Reshaping an antibody interface against a bacterial Myb-like domain

The starting design is an antibody Fv that sits across the helices of a bacterial Myb-like domain-containing protein and a short loop between them. Every structure and effect on binding described here is a computed estimate, plausible but never measured.

Target: MPLKSNTKWTEEDDRRLLQLRSAGKSTRSIGLALRRSSSAIEGRLGVLKARARDKKREQLTPVNRGAVID

Starting design: VH: EVQLVESGGGLVQPGRSLRLSCAASGFDFDWYTLHWVRQAPGKGLEWVSGIDQMIEKTGYADSVKGRFIISRDNAKNSLHLQMNSLRVEDTALYYCAKFGVFDSSSSSSDDSDGMTVWGQGTTVTVSS VL: QSVLTQPPSVSGAPGQRVTISCTGSSSKSRVISDVHWYQQLPGTAPKLLIYDNDQRPSGVPDRFSGSKSGTSASLAITGLQAEDEADYYCQSFDIPRFAAVFGGGTRLTVL

Structure prediction before any mutation:
Amino acid sequence: MPLKSNTKWTEEDDRRLLQLRSAGKSTRSIGLALRRSSSAIEGRLGVLKARARDKKREQLTPVNRGAVID
Amino acid sequence: EVQLVESGGGLVQPGRSLRLSCAASGFDFDWYTLHWVRQAPGKGLEWVSGIDQMIEKTGYADSVKGRFIISRDNAKNSLHLQMNSLRVEDTALYYCAKFGVFDSSSSSSDDSDGMTVWGQGTTVTVSS
Amino acid sequence: QSVLTQPPSVSGAPGQRVTISCTGSSSKSRVISDVHWYQQLPGTAPKLLIYDNDQRPSGVPDRFSGSKSGTSASLAITGLQAEDEADYYCQSFDIPRFAAVFGGGTRLTVL
């Protein structure tokens, strides 16, 4: 009955969230499936998106590539 | 402005290969599921392949599995479809489509899902 | 592979109501959860019309509505207008197979 709004997000929770999103489900629909509020879904998606942007930025900078090009 | 622009179509003989590209702009490319959808002349829409970076998944329609390879170049924000061993029945207009709705950088990101953005398509004709 | 079945064509006069069905295979279909609908005007790319069974994107008139019951989804168009003449597709997603599935399409003719 109660929402899971105060429960920490596990890696398994994140994977399930992203899987449902890849199927094209809205934040409201995902919230119903995961028993979390739409605000909690939006907030977590924001965190995961920011992490993905940071990871891409690190991969594309020459200092962080780890390889010597010539 | 969010855009998807397909290219690389053409006329090829059966058994040959072709590589399609889709240039993406105006959104966080790595964040969304991307798809190829085709439409044979006078026919309906047929899903071909999809890719999602965030869950590291690819999928293929049975009709193209083993012959087509979907990929993405995240540095260039481009989606690709390598089409090998082409058959006459692969003749179609090929669309690139963006799937999913959440984008914190846009006011329109709040509720729409499904294939929200489509390109104009690129034509592939397989004929002797 | 999952199949979504639509009637090949429907027709109606201006001002009337038409419906378009989208039915999944009941014996194997675990994919018919959420259904999306697309409108394709002649010579153009498809446009999202209804998402998540019954939700309208901003800019879509409320005379378009969707519903889902069991393995069947429906698109309804009331107050039919000449500009509604187009092809309509339903689409769902097979999560275990990571595959999108389109219906065969329905051509709407406005008489």
């Amino acid at each position: 009955m109660p929402l899971k709004s105060n429960t920490k997000w596990t890696e398994e929770d994140d994977r399930r969230l992203l899987q449902l999103r890849s199927a094209g489900k809205s934040t409201r629909s995902i919230g119903l499936a995961l028993r979390r509020s739409s605000s909690a879904i939006e907030g977590r998606l924001g965190v995961l998106k920011a992490r993905a942007r940071d990871k891409k930025r690190e991969q594309l900078t020459p200092v962080n590539r780890g390889a010597v090009i010539d | 402005e969010v855009q998807l622009v397909e290219s690389g179509g053409g006329l090829v003989q059966p058994g040959r290969s072709l590589r399609l590209s889709c240039a993406a702009s105006g959104f966080d490319f790595d964040w969304y599921t991307l798809h190829w959808v085709r439409q044979a002349p006078g026919k309906g829409l047929e899903w071909v392949s999809g890719i999602d970076q965030m869950i590291e998944k690819t999928g293929y329609a049975d009709s193209v599995k083993g012959r087509f390879i979907i990929s993405r170049d995240n540095a260039k924000n481009s989606l690709h479809l390598q089409m090998n061993s082409l058959r006459v029945e692969d003749t179609a207009l090929y669309y690139c489509a963006k799937f999913g709705v959440f984008d914190s950088s846009s006011s329109s990101s709040d509720d729409s899902d499904g294939m929200t953005v489509w390109g104009q398509g690129t034509t592939v004709t397989v004929s002797s | 592979q999952s199949v979504l079945t639509q009637p090949p064509s429907v027709s109606g006069a201006p001002g009337q109501r038409v419906t378009i069905s989208c039915t999944g295979s009941s014996s194997k279909s675990r994919v018919i959860s959420d259904v999306h609908w697309y409108q394709q005007l002649p010579g153009t790319a498809p446009k999202l019309l209804i998402y998540d069974n019954d939700q309208r994107p901003s800019g879509v008139p409320d005379r378009f509505s969707g519903s889902k019951s069991g393995t069947s989804a429906s698109l309804a168009i009331t107050g039919l207008q000449a500009e509604d003449e187009a092809d309509y597709y339903c689409q769902s997603f097979d999560i275990p197979r990571f595959a999108a599935v389109f219906g065969g399409g329905t051509r709407l003719t406005v008489l």

Numbering is sequential along each chain. Heavy-chain W31 nestles among target L18, R21, L45, L48 and K49, while heavy-chain M54 and I55 also cover L18. Heavy-chain D28 and D30 form salt bridges with a basic target patch of K49, R53 and K56. The light chain meets the target around A23 and K25.

The first design, heavy-chain M54Q/F102D, is predicted to be neutral. Glutamine keeps target L18 but loses A52, and aspartate gives up the phenylalanine's contacts with target T27, E42 and L45. A new hydrogen bond from heavy-chain Y32 to target K49 may compensate. The start remains the parent, the best design so far.

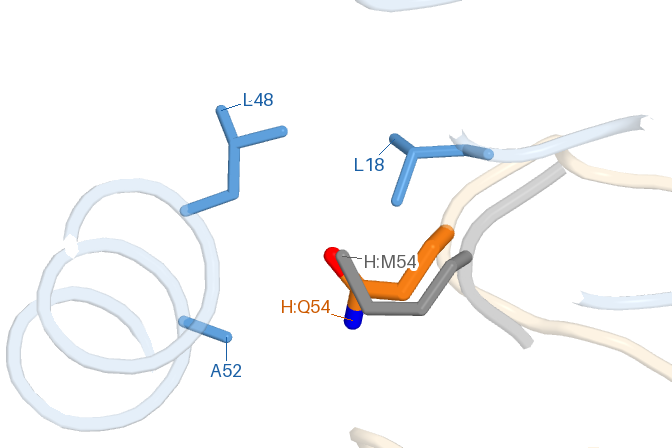
Heavy-chain M54Q beside target L18, L48 and A52, with the old side chain gray, the new one orange and target residues blue. Throughout, dashed lines are the polar contacts of just the one model drawn; the discussion ignores those that don't recur across predictions.

Heavy-chain F102D/S105D is predicted to be beneficial and becomes the parent. Neither aspartate holds a steady contact, though heavy-chain Y32 again bonds to target K49. Extra negative charge may suit this basic target, but neither edit can be credited alone.

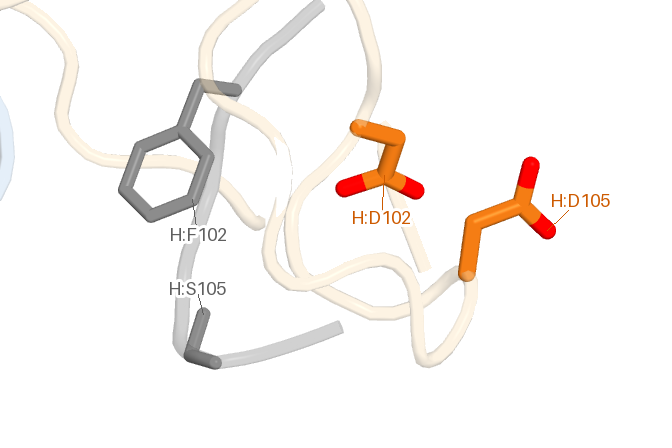
Heavy-chain F102D/S105D, with the old binder overlaid on the new pose.

For heavy-chain F99G/D111Y, the predicted effect is deleterious. Tyrosine reaches target R21 and L45, but glycine abandons target G24, and heavy-chain D103 loses its salt bridge to target K49. The losses apparently outweigh the new packing.

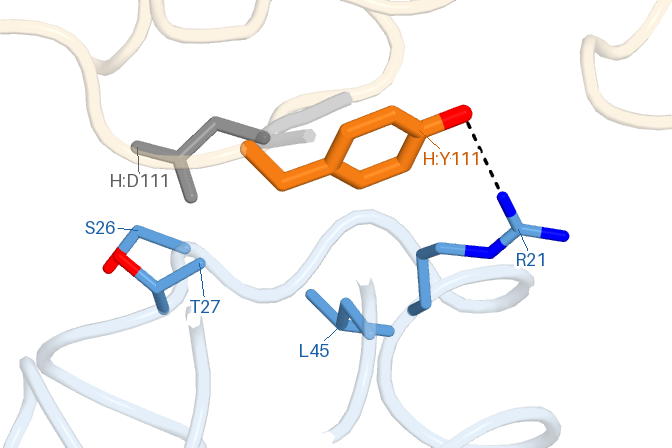
Heavy-chain D111Y with target R21, S26, T27 and L45.

Heavy-chain D103S is predicted to be neutral and is not kept. Serine drops the salt bridge to target K49, suggesting that this pairing is dispensable in the current parent, where heavy-chain D28 engages the same lysine.

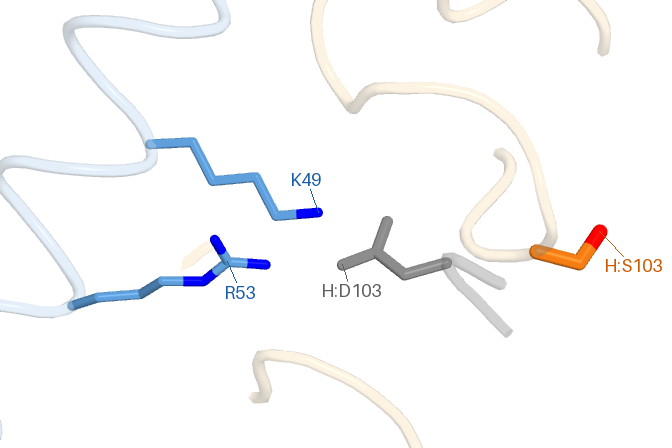
Heavy-chain D103S near target K49 and R53.

A strongly deleterious effect is predicted for heavy-chain F29M. The phenylalanine only grazes target K56, yet with methionine the antibody cannot be placed reliably. The ring may support the loop carrying heavy-chain D28, D30 and W31.

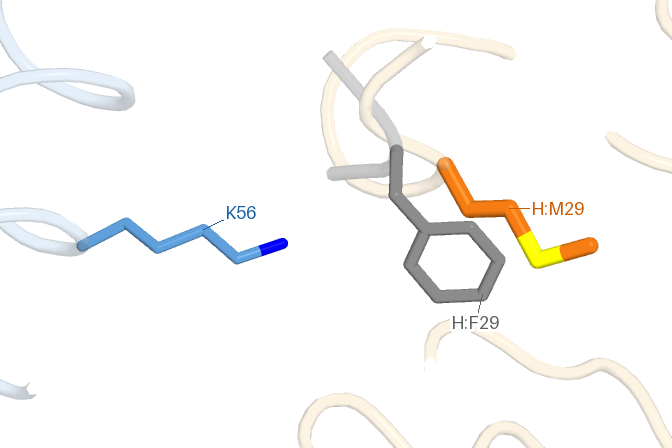
Heavy-chain F29M beside target K56.

Heavy-chain D28E with light-chain F98I is predicted to be deleterious. The longer acid still lies against target K49 and R53 but loses both salt bridges, while isoleucine settles against target S22. Keeping a charge does not guarantee keeping its geometry, although either edit could be responsible.

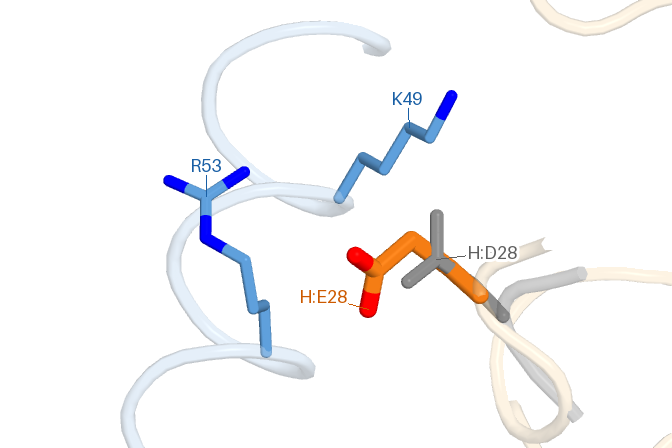
Heavy-chain D28E with target K49 and R53.

Heavy-chain G100N is predicted to be beneficial. Neither residue contacts the target steadily, but the pose shifts. Heavy-chain D52 gains a salt bridge to target R21 and a hydrogen bond to S22, and heavy-chain Y32 leans against target K49, which loses its bridge to heavy-chain D28. Replacing flexible glycine may help by reshaping the loop. The edit joins F102D/S105D in the parent.

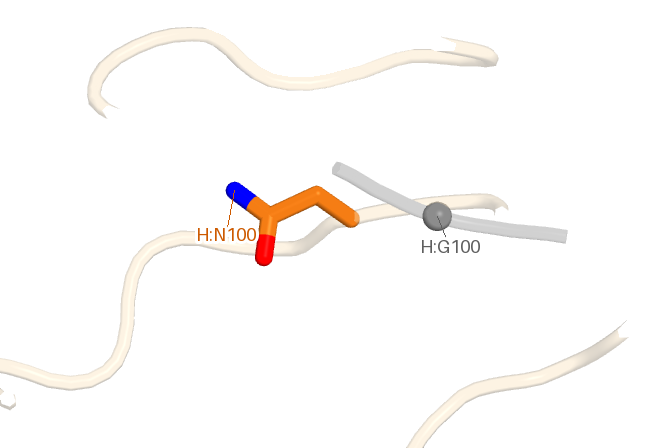
Heavy-chain G100N, with no target residue near enough to draw.

Combining heavy-chain W31V with light-chain I95Y is predicted to be strongly deleterious, and no reliable pose emerges. Valine probably cannot fill the tryptophan's place among the target leucines, though the larger tyrosine may also disturb the contact with target A23.

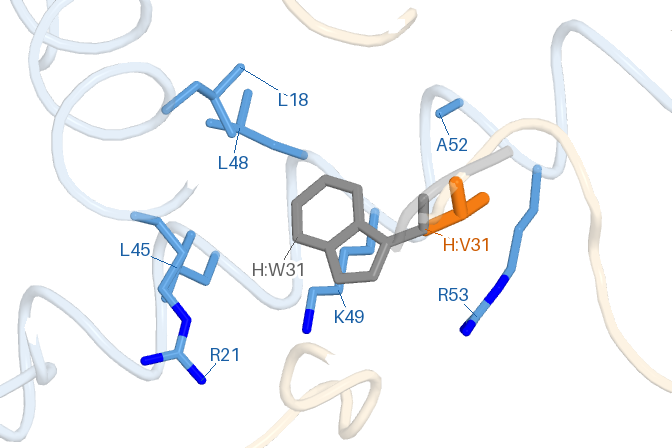
Heavy-chain W31V amid target L18, R21, L45, L48 and K49.

The prediction for heavy-chain I55F/D103N is strongly deleterious. Phenylalanine trades target S22 for R15 while keeping L18 and Q19. In this parent, heavy-chain D103 touches target L45, bonds to the G46 backbone and pairs with K49, whereas asparagine only skims the surface. The acid may matter more in the shifted pose, but the two edits are not separated.

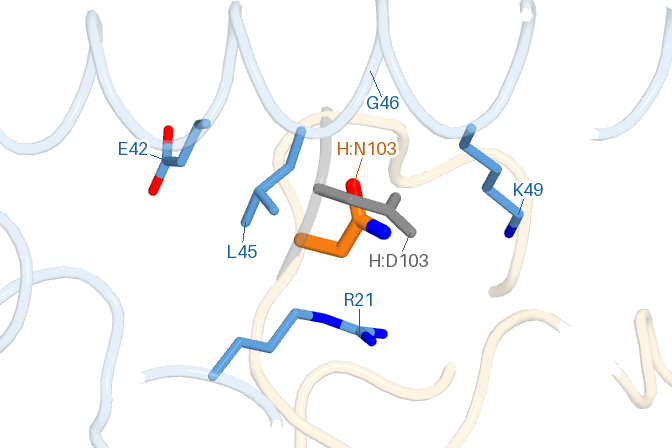
Heavy-chain D103N with target R21, E42, L45, G46 and K49.

Heavy-chain V101L plus light-chain F93Y is predicted to be strongly deleterious. Both keep their target partners, R21 for leucine and A23 and G24 for tyrosine. However, heavy-chain D52 loses its bridge to target R21, so this area may have little room for added bulk.

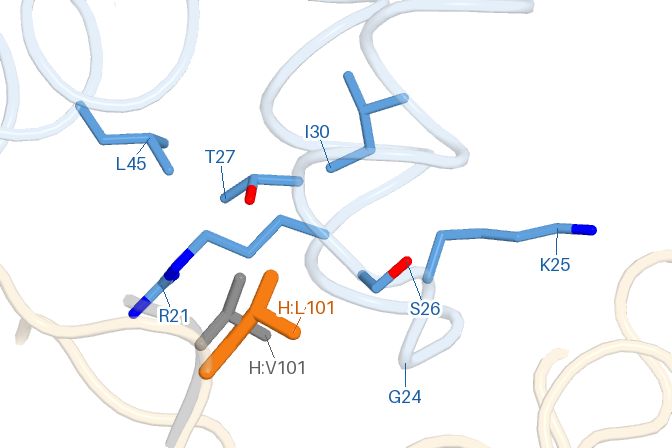
Heavy-chain V101L near target R21, G24, T27 and L45.

Light-chain D34A/D52I has a deleterious predicted effect. Alanine cannot make the aspartate's hydrogen bonds to target S26 and S29, and isoleucine's new packing against S26 apparently does not make up for them. The pose also shifts, costing heavy-chain D52 its bonds to target R21 and S22.

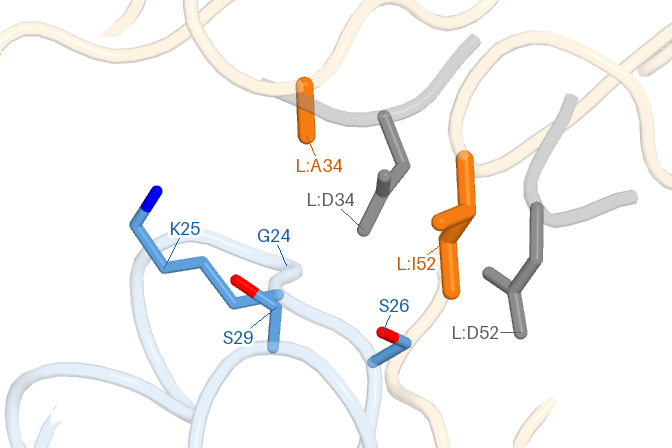
Light-chain D34A/D52I with target G24, K25, S26 and S29.

Heavy-chain D52N/Q53M is predicted to be strongly deleterious. Position 53 has no steady contact before or after, while uncharged asparagine loses the bridge to target R21 and the hydrogen bond to S22. That seems the likelier cause, though heavy-chain D30 also lets go of target K56.

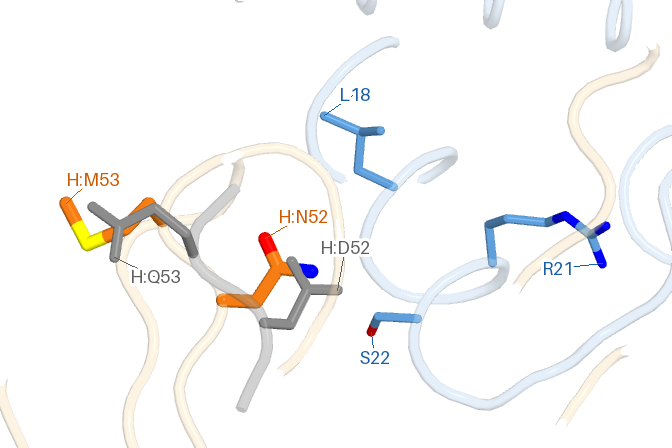
Heavy-chain D52N/Q53M beside target L18, R21 and S22.

With heavy-chain M54F/S104D, the predicted result is strongly deleterious. Phenylalanine retains target L18 and A52, aspartate adds a backbone hydrogen bond to target E42, and heavy-chain D52 loses its bond to target S22. These contacts hardly explain so large a drop, though a rigid ring or neighbouring acids might contribute.

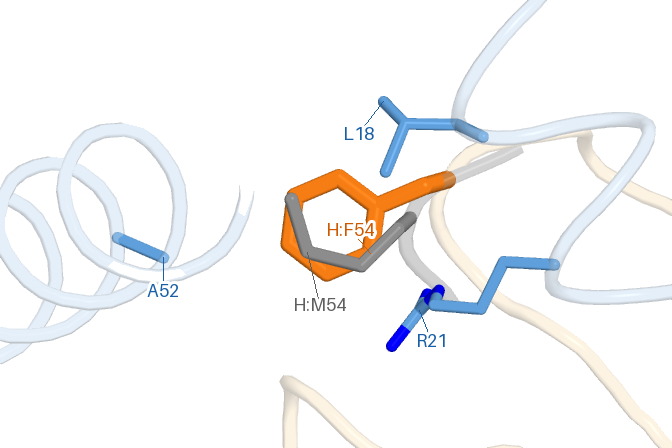
Heavy-chain M54F with target L18, R21 and A52.

Heavy-chain D113R is predicted to be deleterious. Where aspartate brushes target S26, arginine rests against G24 and S26 and bonds to the G24 backbone. Yet heavy-chain Y32 loses target K49 and heavy-chain D52 loses its bridge to target R21, so the local gain seems to cost more elsewhere.

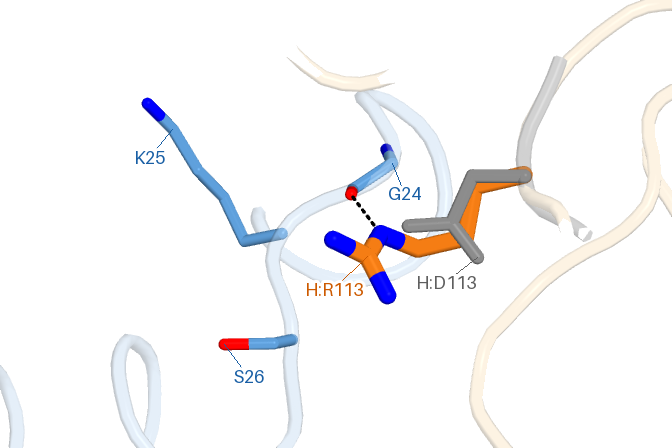
Heavy-chain D113R near target G24, K25 and S26, with the old binder overlaid on the new pose.

Pairing heavy-chain D30Y with light-chain F93V is predicted to be strongly deleterious. Tyrosine spreads over target A52, R53 and K56 but forfeits the K56 salt bridge, and valine no longer reaches target G24. The pose moves, and the contacts of heavy-chain Y32 and D52 again suffer.

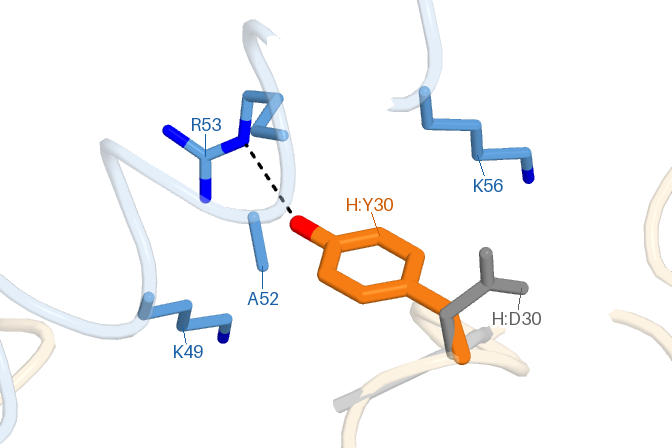
Heavy-chain D30Y with target K49, A52, R53 and K56.

The single edit light-chain D52G is predicted to be deleterious. A faint contact with target S26 gives way to one with R28, and heavy-chain D52 loses its hydrogen bond to target S22. The effect may be indirect, or reflect the lost negative charge.

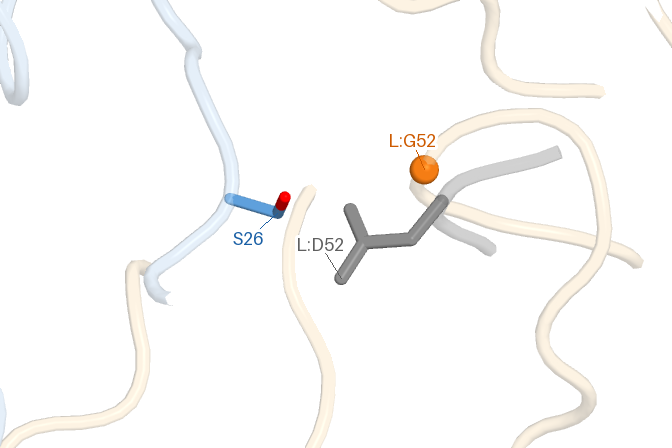
Light-chain D52G beside target S26.

For heavy-chain F99H, the prediction is deleterious. The smaller, more polar ring scarcely reaches target G24, and the bond between heavy-chain D52 and target S22 disappears. As the earlier glycine variant also suggests, this stretch of target backbone seems to suit a broad, nonpolar cover.

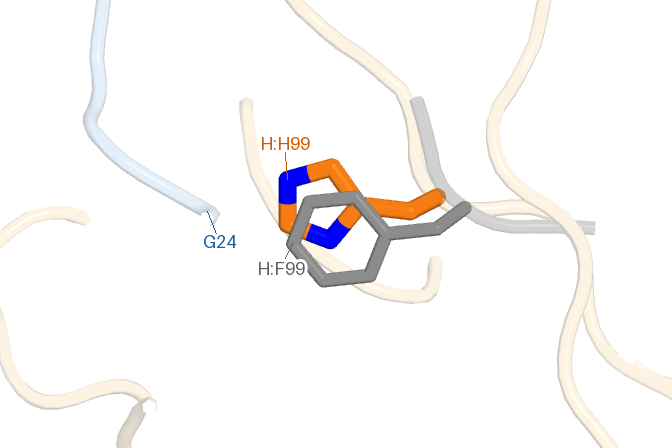
Heavy-chain F99H beside target G24.

Heavy-chain D113Q is predicted to be deleterious. Glutamine only skirts the target loop, and heavy-chain Y32 and D52 lose the same contacts as with arginine. Since both replacements remove an acid, its charge may help hold the pose.

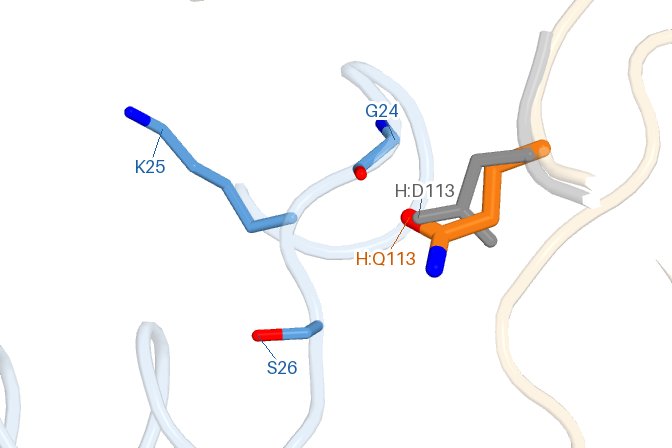
Heavy-chain D113Q near target G24, K25 and S26, with the old binder overlaid on the new pose.

The best design overall carries heavy-chain G100N/F102D/S105D and is predicted to be far better than the start, with a confidently modelled interface. In this pose heavy-chain D105 forms salt bridges with target K49 and R53, while heavy-chain D102 lies against target E42 despite their like charges.

Final design: VH: EVQLVESGGGLVQPGRSLRLSCAASGFDFDWYTLHWVRQAPGKGLEWVSGIDQMIEKTGYADSVKGRFIISRDNAKNSLHLQMNSLRVEDTALYYCAKFNVDDSDSSSSDDSDGMTVWGQGTTVTVSS VL: QSVLTQPPSVSGAPGQRVTISCTGSSSKSRVISDVHWYQQLPGTAPKLLIYDNDQRPSGVPDRFSGSKSGTSASLAITGLQAEDEADYYCQSFDIPRFAAVFGGGTRLTVL

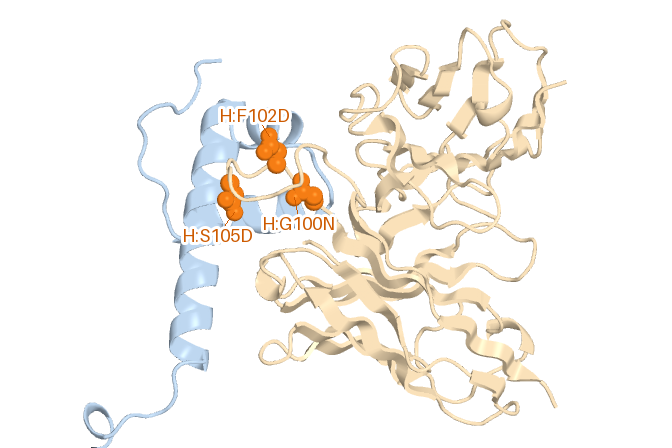
The final complex, with the target pale blue, the binder pale orange and heavy-chain G100N/F102D/S105D as orange spheres.

Against this target, the predictions favor a nonpolar core bordered by acids. The target's leucine patch takes a large aromatic at heavy-chain 31, with aliphatic side chains at 54 and 55. Target K49, R53 and K56 suit aspartates at heavy-chain 28, 30, 103 and 105, helped by tyrosine at 32. Heavy-chain D52 serves target R21 and S22, and its bonds are lost in many of the poorer designs. Around the target loop, phenylalanines at heavy-chain 99 and light-chain 93 provide cover, and light-chain D34 supplies hydrogen bonds.

The predictions also favor keeping heavy-chain F29, N100 and D113 and light-chain D52, although they touch the target little or not at all. They argue against shrinking the aromatics, enlarging side chains that already fit, or trading acids for extra packing, with the caution that much of this evidence comes from paired edits.